The design starts as a nanobody modelled against the lasso peptide biosynthesis B2 protein from Cohnella, or possibly one domain of it.

Target sequence: MTARGWIAFWRRPREKRKLMLEALVFLAWARVMKLLPFSRLKLTFGQPMAETARVHDLAQERLIRGISEAVRVMSRHTLWESQCLVQALAARRMLERRHLDSTLYLGTAKDKMGNLIAHAWLRSGTIYLTGGQERLLFTTVACFGSEREAVGK

Starting nanobody: QVQLQESGGGLVQAGGSLRLSCAASRSIDGVLVENWYRQPPGMQRELVATIFDGGTLNYADSVKGRFTISRDRARNTVYLQMNSLKPEDTGVYYCNAIAVRRADMSLQVYWGQGTQVTVSS

This is the structural model for those sequences.
């Protein structure tokens, strides 16, 4: 398994390998966020009930899809369980580094066993990066918008 | 283990008022958002009102101006003040909270059992 995973990794194009390594770093970073005070953790979620624009830009879409794939793939190869919130926060950080807007969603549903579950998913433009496949099974209860701005001082 | 309990439902005539309460058995750490939902007869559950941990509020269009969500942190209770009630407001009302468990960064969901509100014409 580990050898098989390394072979698949090295067969990918260099640009995808760079995204995958970045995703691994930010998946780890998102896990470390649990060490912060909750007031600081909340700031990474963004503005409550603010939805970012659904802009269709082909160049940005290609990059956004690359980030989505990198986070999804690397989340399966970490030594720790990567929760949906962790994946969303990692992807958001990668988007922020590239000045791309995003919206984090929270939703609730019952699973097939009747248990109450929650899910987090992330959107940038028209693309859902993490957790989007299951989003229609959930009732959205909250969203948090993040718009990356240049800081003028 | 935290449990949510709704109260304050009942039968009321159109134009009347009710105040629902959602009491938590103890304080919930890491709360991101607290909600009221309702399920009208024969319909799917729908979001009614939302209060975020920081105080931001949101309401469904159908209840704006008539309903007010509020929170008493000392009593671990979220309220829904319902004024100018209409027959279409009839349904089972549920409270809900979503929190982040810091130990593993997982999302935790809490739901109450529901309280019936019936608005007669």

Structures and outcomes here are all computed, and no binding effect has been measured. Residues are numbered sequentially along each chain, without an antibody numbering scheme.

The nanobody's CDR3 spans a helical region of the target and its neighbouring strands. Binder residues V100, R102 and M105 meet the helical side, around target K34, L41 and L85, while binder I98, L107 and V109 lie along the strands. From CDR1, L32 reaches target F38, F45 and L106. In CDR2, F52 covers target P48, M49, A142 and F144, and D53 forms a salt bridge with target K42. Each round makes one substitution in the current lead, initially this design.

What does L107Y do, putting a phenol ring in place of a CDR3 leucine?

Result: The predicted effect is strongly negative, and the starting design stays. The leucine rests against target L106, A118, H119 and A120, whereas tyrosine yields no reliable model of the complex. With no new contacts to inspect, we can only infer that its hydroxyl is poorly accommodated in this largely nonpolar site.

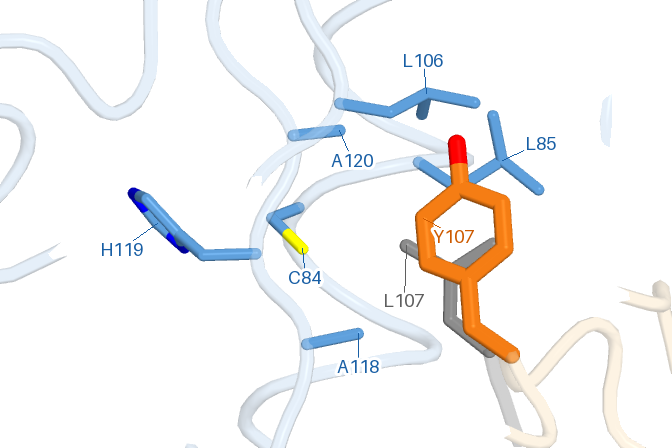
L107Y near target L85, L106 and A118 to A120, with the old side chain gray, the new one orange and target residues blue. Here and below, any dashes link polar atoms that lie close in one sampled model; the discussion ignores those that don't recur across predictions.

Can lysine stand in for arginine in CDR3, as R102K?

Result: The predicted effect is neutral, so the lead is unchanged. Arginine hydrogen-bonds to the backbone of target M33, K34 and L36. Lysine keeps the bonds to K34 and L36 but loses the M33 bond and a contact with target L41. The full arginine pattern appears dispensable.

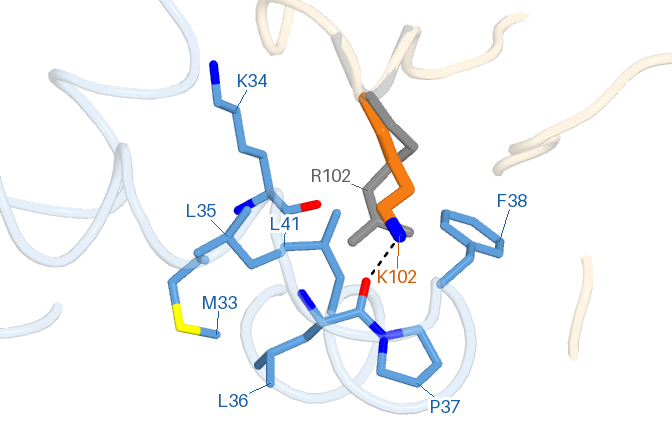
R102K beside target M33, K34, L36 and L41.

What happens with S106H, which gives a small CDR3 residue an imidazole ring?

Result: The prediction hardly moves, and serine stays. Where serine simply touches target Q83, histidine hydrogen-bonds to it, while binder V109 loses contact with target A118. A new hydrogen bond need not bring a net gain.

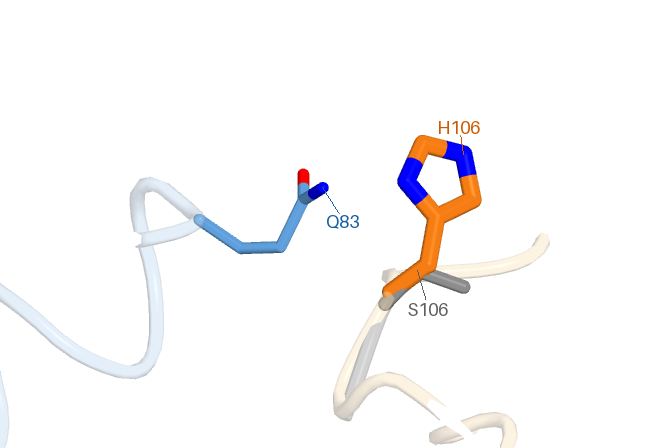
S106H next to target Q83.

How does L107F fare, with a phenyl ring replacing the CDR3 leucine?

Result: The predicted effect is positive, and this becomes the current lead. Phenylalanine keeps the leucine's contacts and also reaches target C84 and L85. It plausibly fills the space between helix and strands better, without the hydroxyl that tyrosine brings.

The surrounding interface shifts too. Binder Y37 gains a hydrogen bond to target T108, binder T50 gains one to the backbone of target V141, and binder L47 now touches V141. Meanwhile, binder L32, V33 and I98 lose touch with target L106, A142 and V141, respectively.

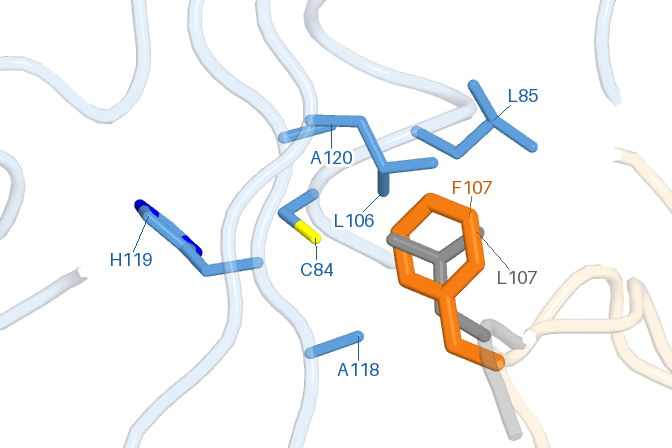
L107F among target C84, L85, L106, A118, H119 and A120.

What does the same exchange do in CDR1, as L32F?

Result: Here the predicted effect is negative by a wide margin, so leucine stays. Leucine lies against target F38 and F45, and phenylalanine adds target L106 and F144. However, binder T50 loses its bond to V141, and binder I98 leaves target T108. The ring may be too bulky to fit without displacing the rest of the interface.

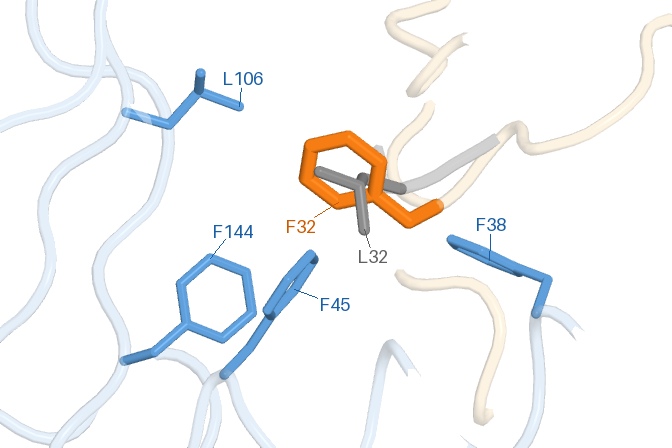
L32F with target F38, F45, L106 and F144.

How about D53L, trading a CDR2 charge for a hydrocarbon side chain?

Result: A large negative effect is predicted, and the lead keeps its aspartate. Leucine touches target F38 and K42 but cannot form the salt bridge to K42. Binder Y37 and T50 also lose their links to target V141. Nonpolar contact seems a poor replacement for the charge pair.

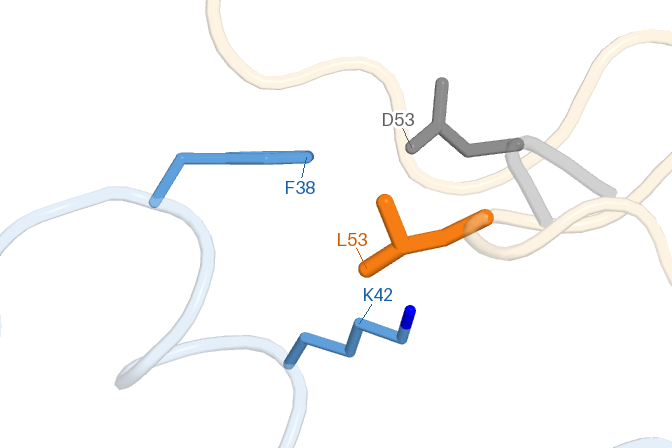
D53L beside target F38 and K42.

What follows from R102M, which makes this CDR3 side chain uncharged but leaves it long?

Result: The change is about neutral in the prediction and is not carried forward. Methionine gives up arginine's backbone hydrogen bonds and its contact with target K34, but still lies against target F38 and L41. Binder L32 also gains target F144. Nonpolar contact apparently can make up for the lost bonds.

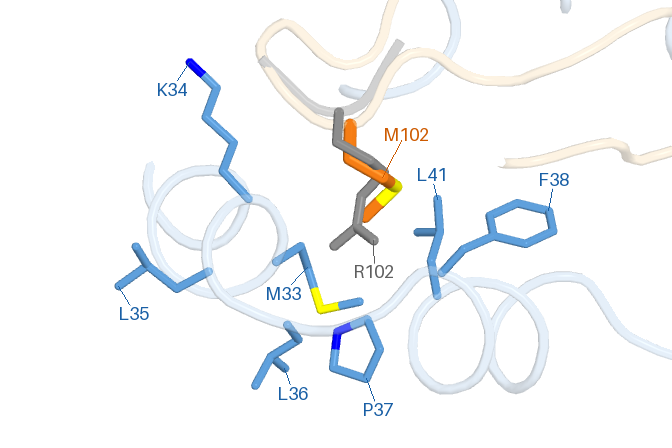
R102M near target K34, L36, F38 and L41.

What comes of adding a hydroxyl to the CDR2 ring with F52Y?

Result: Little changes in the predicted outcome, and phenylalanine is retained. Tyrosine covers the same target residues, P48, M49, A142 and F144, and adds a hydrogen bond to the backbone of target C143. Binder L32 and T56 gain contacts with target L106 and M49, respectively. The hydroxyl finds a partner here, which may be why it is tolerated.

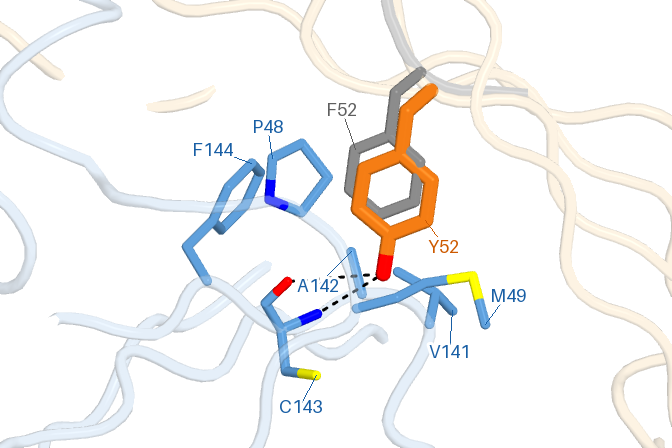
F52Y with target P48, M49, A142, C143 and F144.

What about N58L, swapping a CDR2 amide for a nonpolar group of similar size?

Result: The predicted effect is sharply negative, and the substitution is dropped. Both residues touch target M49, so the local contact does not explain it. Farther away, binder Y37 loses its bond to target T108, and binder L47 and T50 lose their links to V141, suggesting that the nanobody sits differently on the strands.

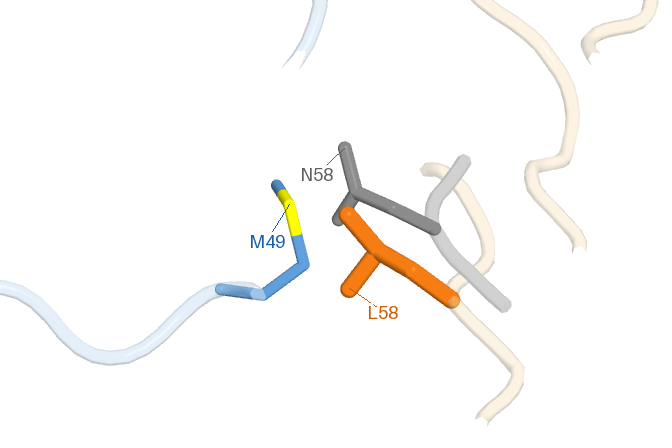
N58L next to target M49.

How does the design respond to a positive charge in CDR1, with V31K?

Result: The prediction is negative, so valine stays. Either side chain only grazes target F38, and the contacts offer no explanation. An influence on the shape of CDR1 is one possibility.

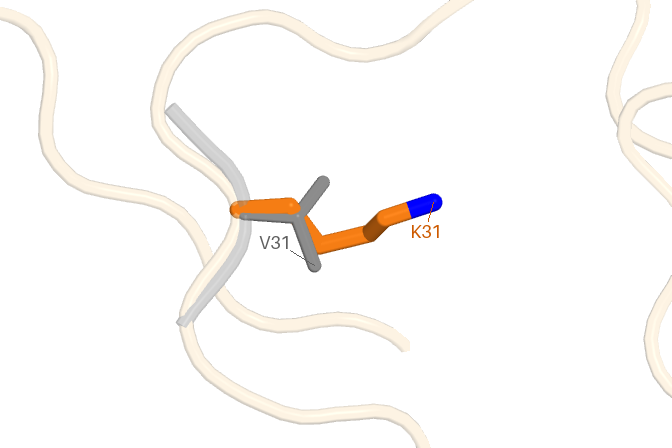
V31K, with no target residue close enough to be drawn.

And what does a negative charge do in CDR3, with V100E?

Result: This has a strongly negative predicted effect and is set aside. Valine nestles against target F38 and L85, while glutamate leaves the complex without a dependable placement. A carboxylate would probably be costly to bury between those hydrophobic side chains.

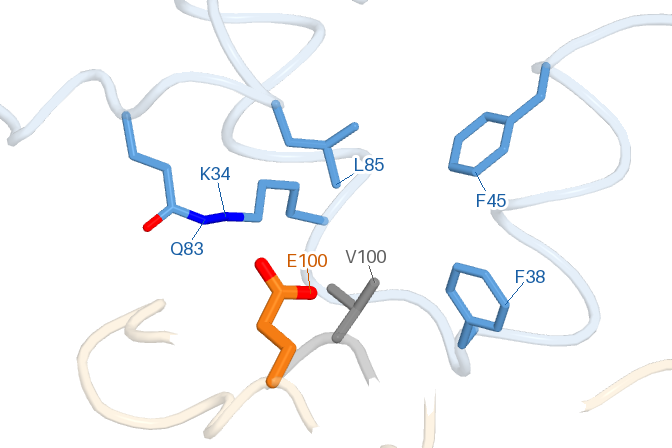
V100E near target F38, F45 and L85.

What if S106A removes the hydroxyl from the CDR3 serine?

Result: No real effect is predicted, and the lead stands. Alanine touches target Q83 just as serine does. Since histidine also scarcely changes the outcome, this position seems undemanding about size and polarity.

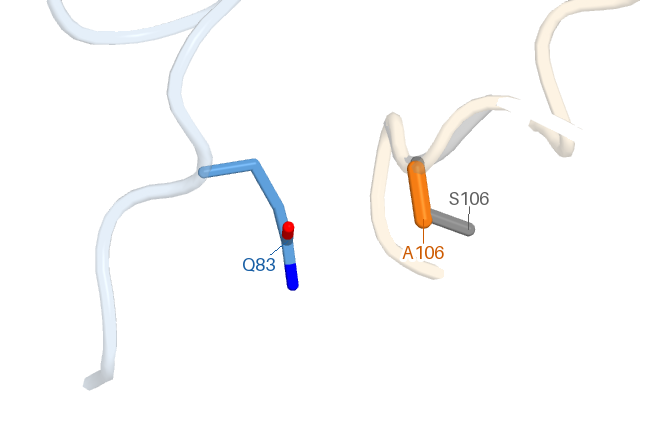
S106A next to target Q83.

What does an aromatic ring do in place of the CDR2 asparagine, as N58Y?

Result: The predicted effect is large and negative, so asparagine remains. Tyrosine keeps the contact with target M49, but binder Y37 and T50 lose their links to target V141. Both replacements here disturb that strand contact, hinting that asparagine helps position CDR2, though its own contact does not show how.

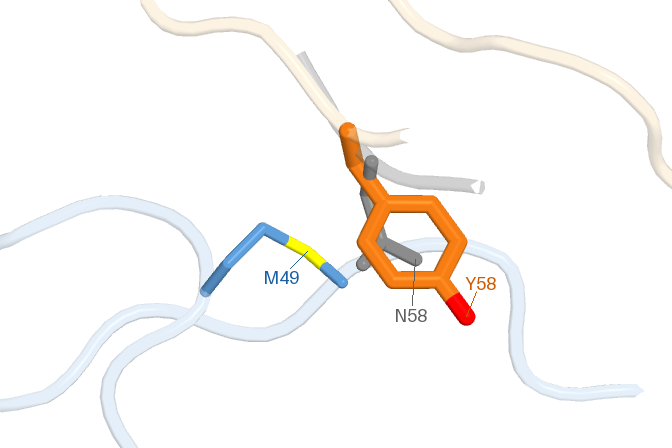
N58Y next to target M49.

How does L32R fare, bringing a long, charged side chain into CDR1?

Result: The prediction is heavily negative, and the lead is unchanged. Leucine sits against target F38 and F45, but with arginine no trustworthy arrangement emerges. Taken with L32F, this suggests a site that wants a nonpolar side chain of limited bulk.

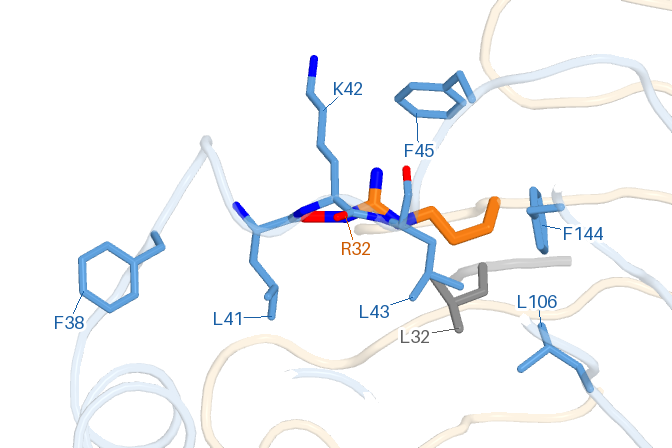
L32R near target F38, K42, F45, L106 and F144.

What happens when R102A shortens the CDR3 arginine to a methyl group?

Result: A negative effect is predicted, so arginine stays. Alanine still touches target K34, but loses the backbone hydrogen bonds and the contacts with target F38 and L41. Binder T50's bond to V141 goes as well. Lysine keeps some of arginine's bonds and methionine keeps nonpolar contacts, so the likely need is enough length to do one or the other.

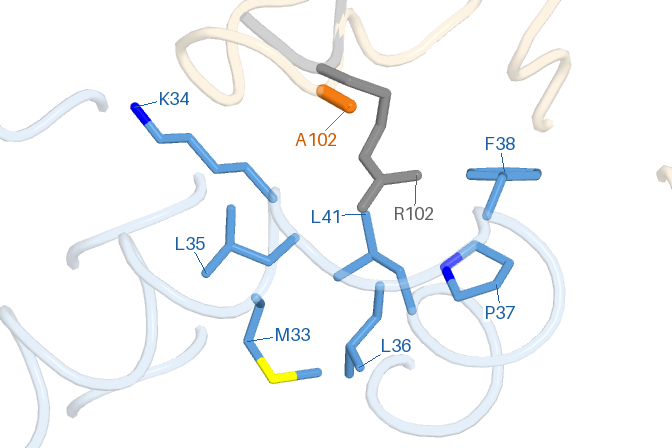
R102A near target M33, K34, L36, F38 and L41.

What about V31Y, replacing the CDR1 valine with an aromatic residue?

Result: It is predicted to have a large negative effect and is not kept. Tyrosine, like valine, merely brushes target F38, so the contacts again leave the result unexplained. Both longer replacements do worse, perhaps because compact, branched valine supports the loop's shape.

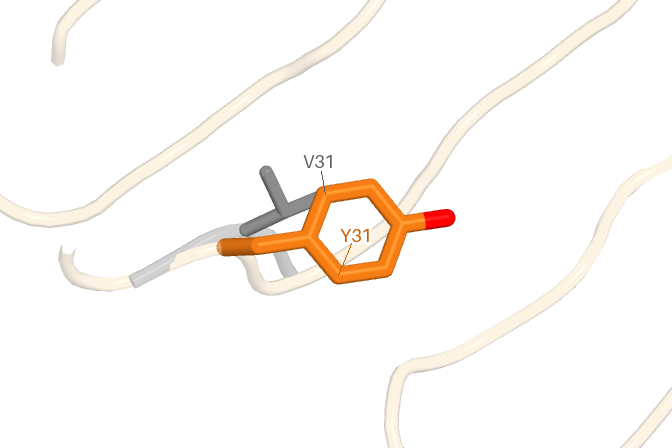
V31Y, with no target residue near enough to be drawn.

What does G30D do, giving a CDR1 glycine an acidic side chain?

Result: The predicted effect is positive, and D30 joins F107 in the current lead. Glycine hardly reaches target F38, whereas aspartate rests against it, and binder N35 gains a contact with target V141. No new salt bridge appears, so the benefit may come from added contact or a less flexible loop.

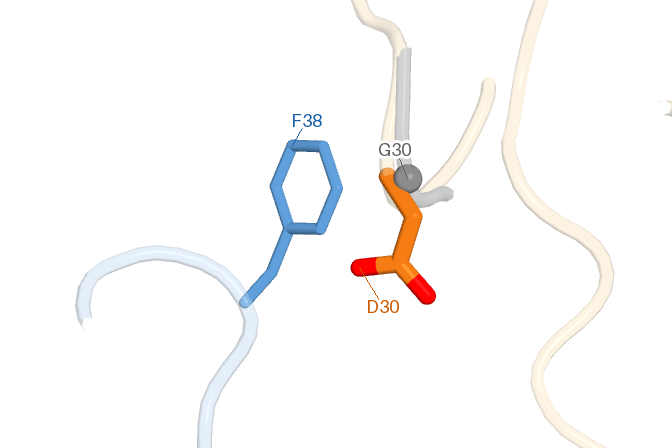
G30D beside target F38.

How does F107I fare, exchanging the CDR3 ring for a branched aliphatic side chain?

Result: The predicted effect is strongly negative, and phenylalanine stays. Isoleucine holds on to target L85, A118 and A120 but loses C84, L106 and H119. Binder N35 and L47 leave target V141, and binder Y37 loses its bond to T108. New contacts from binder I98 to V141 and V109 to T108 do not compensate. Because leucine is workable here, shape probably matters alongside size: isoleucine branches nearer the backbone and seems to fill the site poorly.

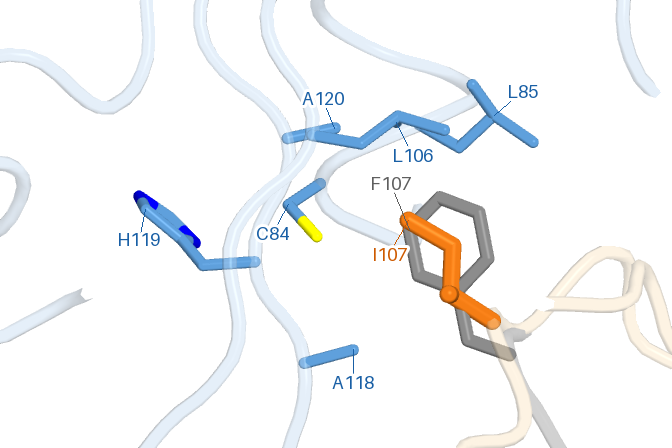
F107I among target C84, L85, L106, A118, H119 and A120.

The best design overall carries L107F and G30D. It is predicted to be far better than the start, with a confidently modelled interface.

Final nanobody: QVQLQESGGGLVQAGGSLRLSCAASRSIDDVLVENWYRQPPGMQRELVATIFDGGTLNYADSVKGRFTISRDRARNTVYLQMNSLKPEDTGVYYCNAIAVRRADMSFQVYWGQGTQVTVSS

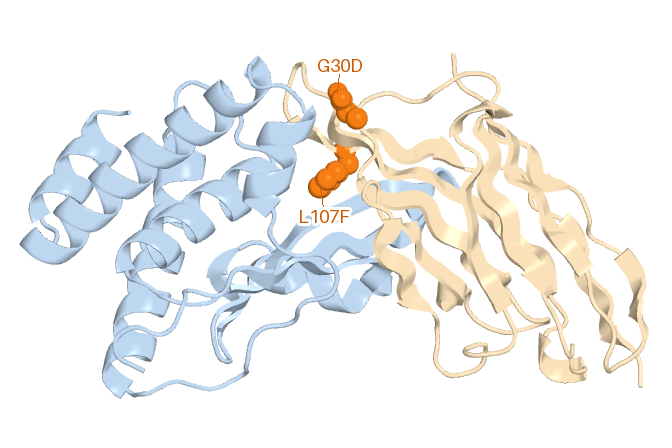
The whole final complex, with the target pale blue, the binder pale orange and the side chains that differ from the start as orange spheres.

So what does this target want from a binder? The predictions favor phenylalanine at binder position 107, spanning target C84, L85, L106 and A118 to A120, and argue against tyrosine or isoleucine there. Around target F38, F45 and L85 they favor modest hydrophobic residues, L32 and V100, with no added charge at either and no ring at 32. They also favor D30 against target F38 and D53 paired with target K42.

There is more freedom elsewhere on the binder. Position 102 accepts long arginine, lysine or methionine but suffers with alanine, position 52 takes phenylalanine or tyrosine, and position 106 tolerates serine, alanine or histidine. V31 and N58 are best retained despite their sparse contacts. Finally, the predictions favor preserving the binder's hold on target T108 and V141 through Y37, L47 and T50, since substitutions that loosen it fare worse even when they add contacts of their own.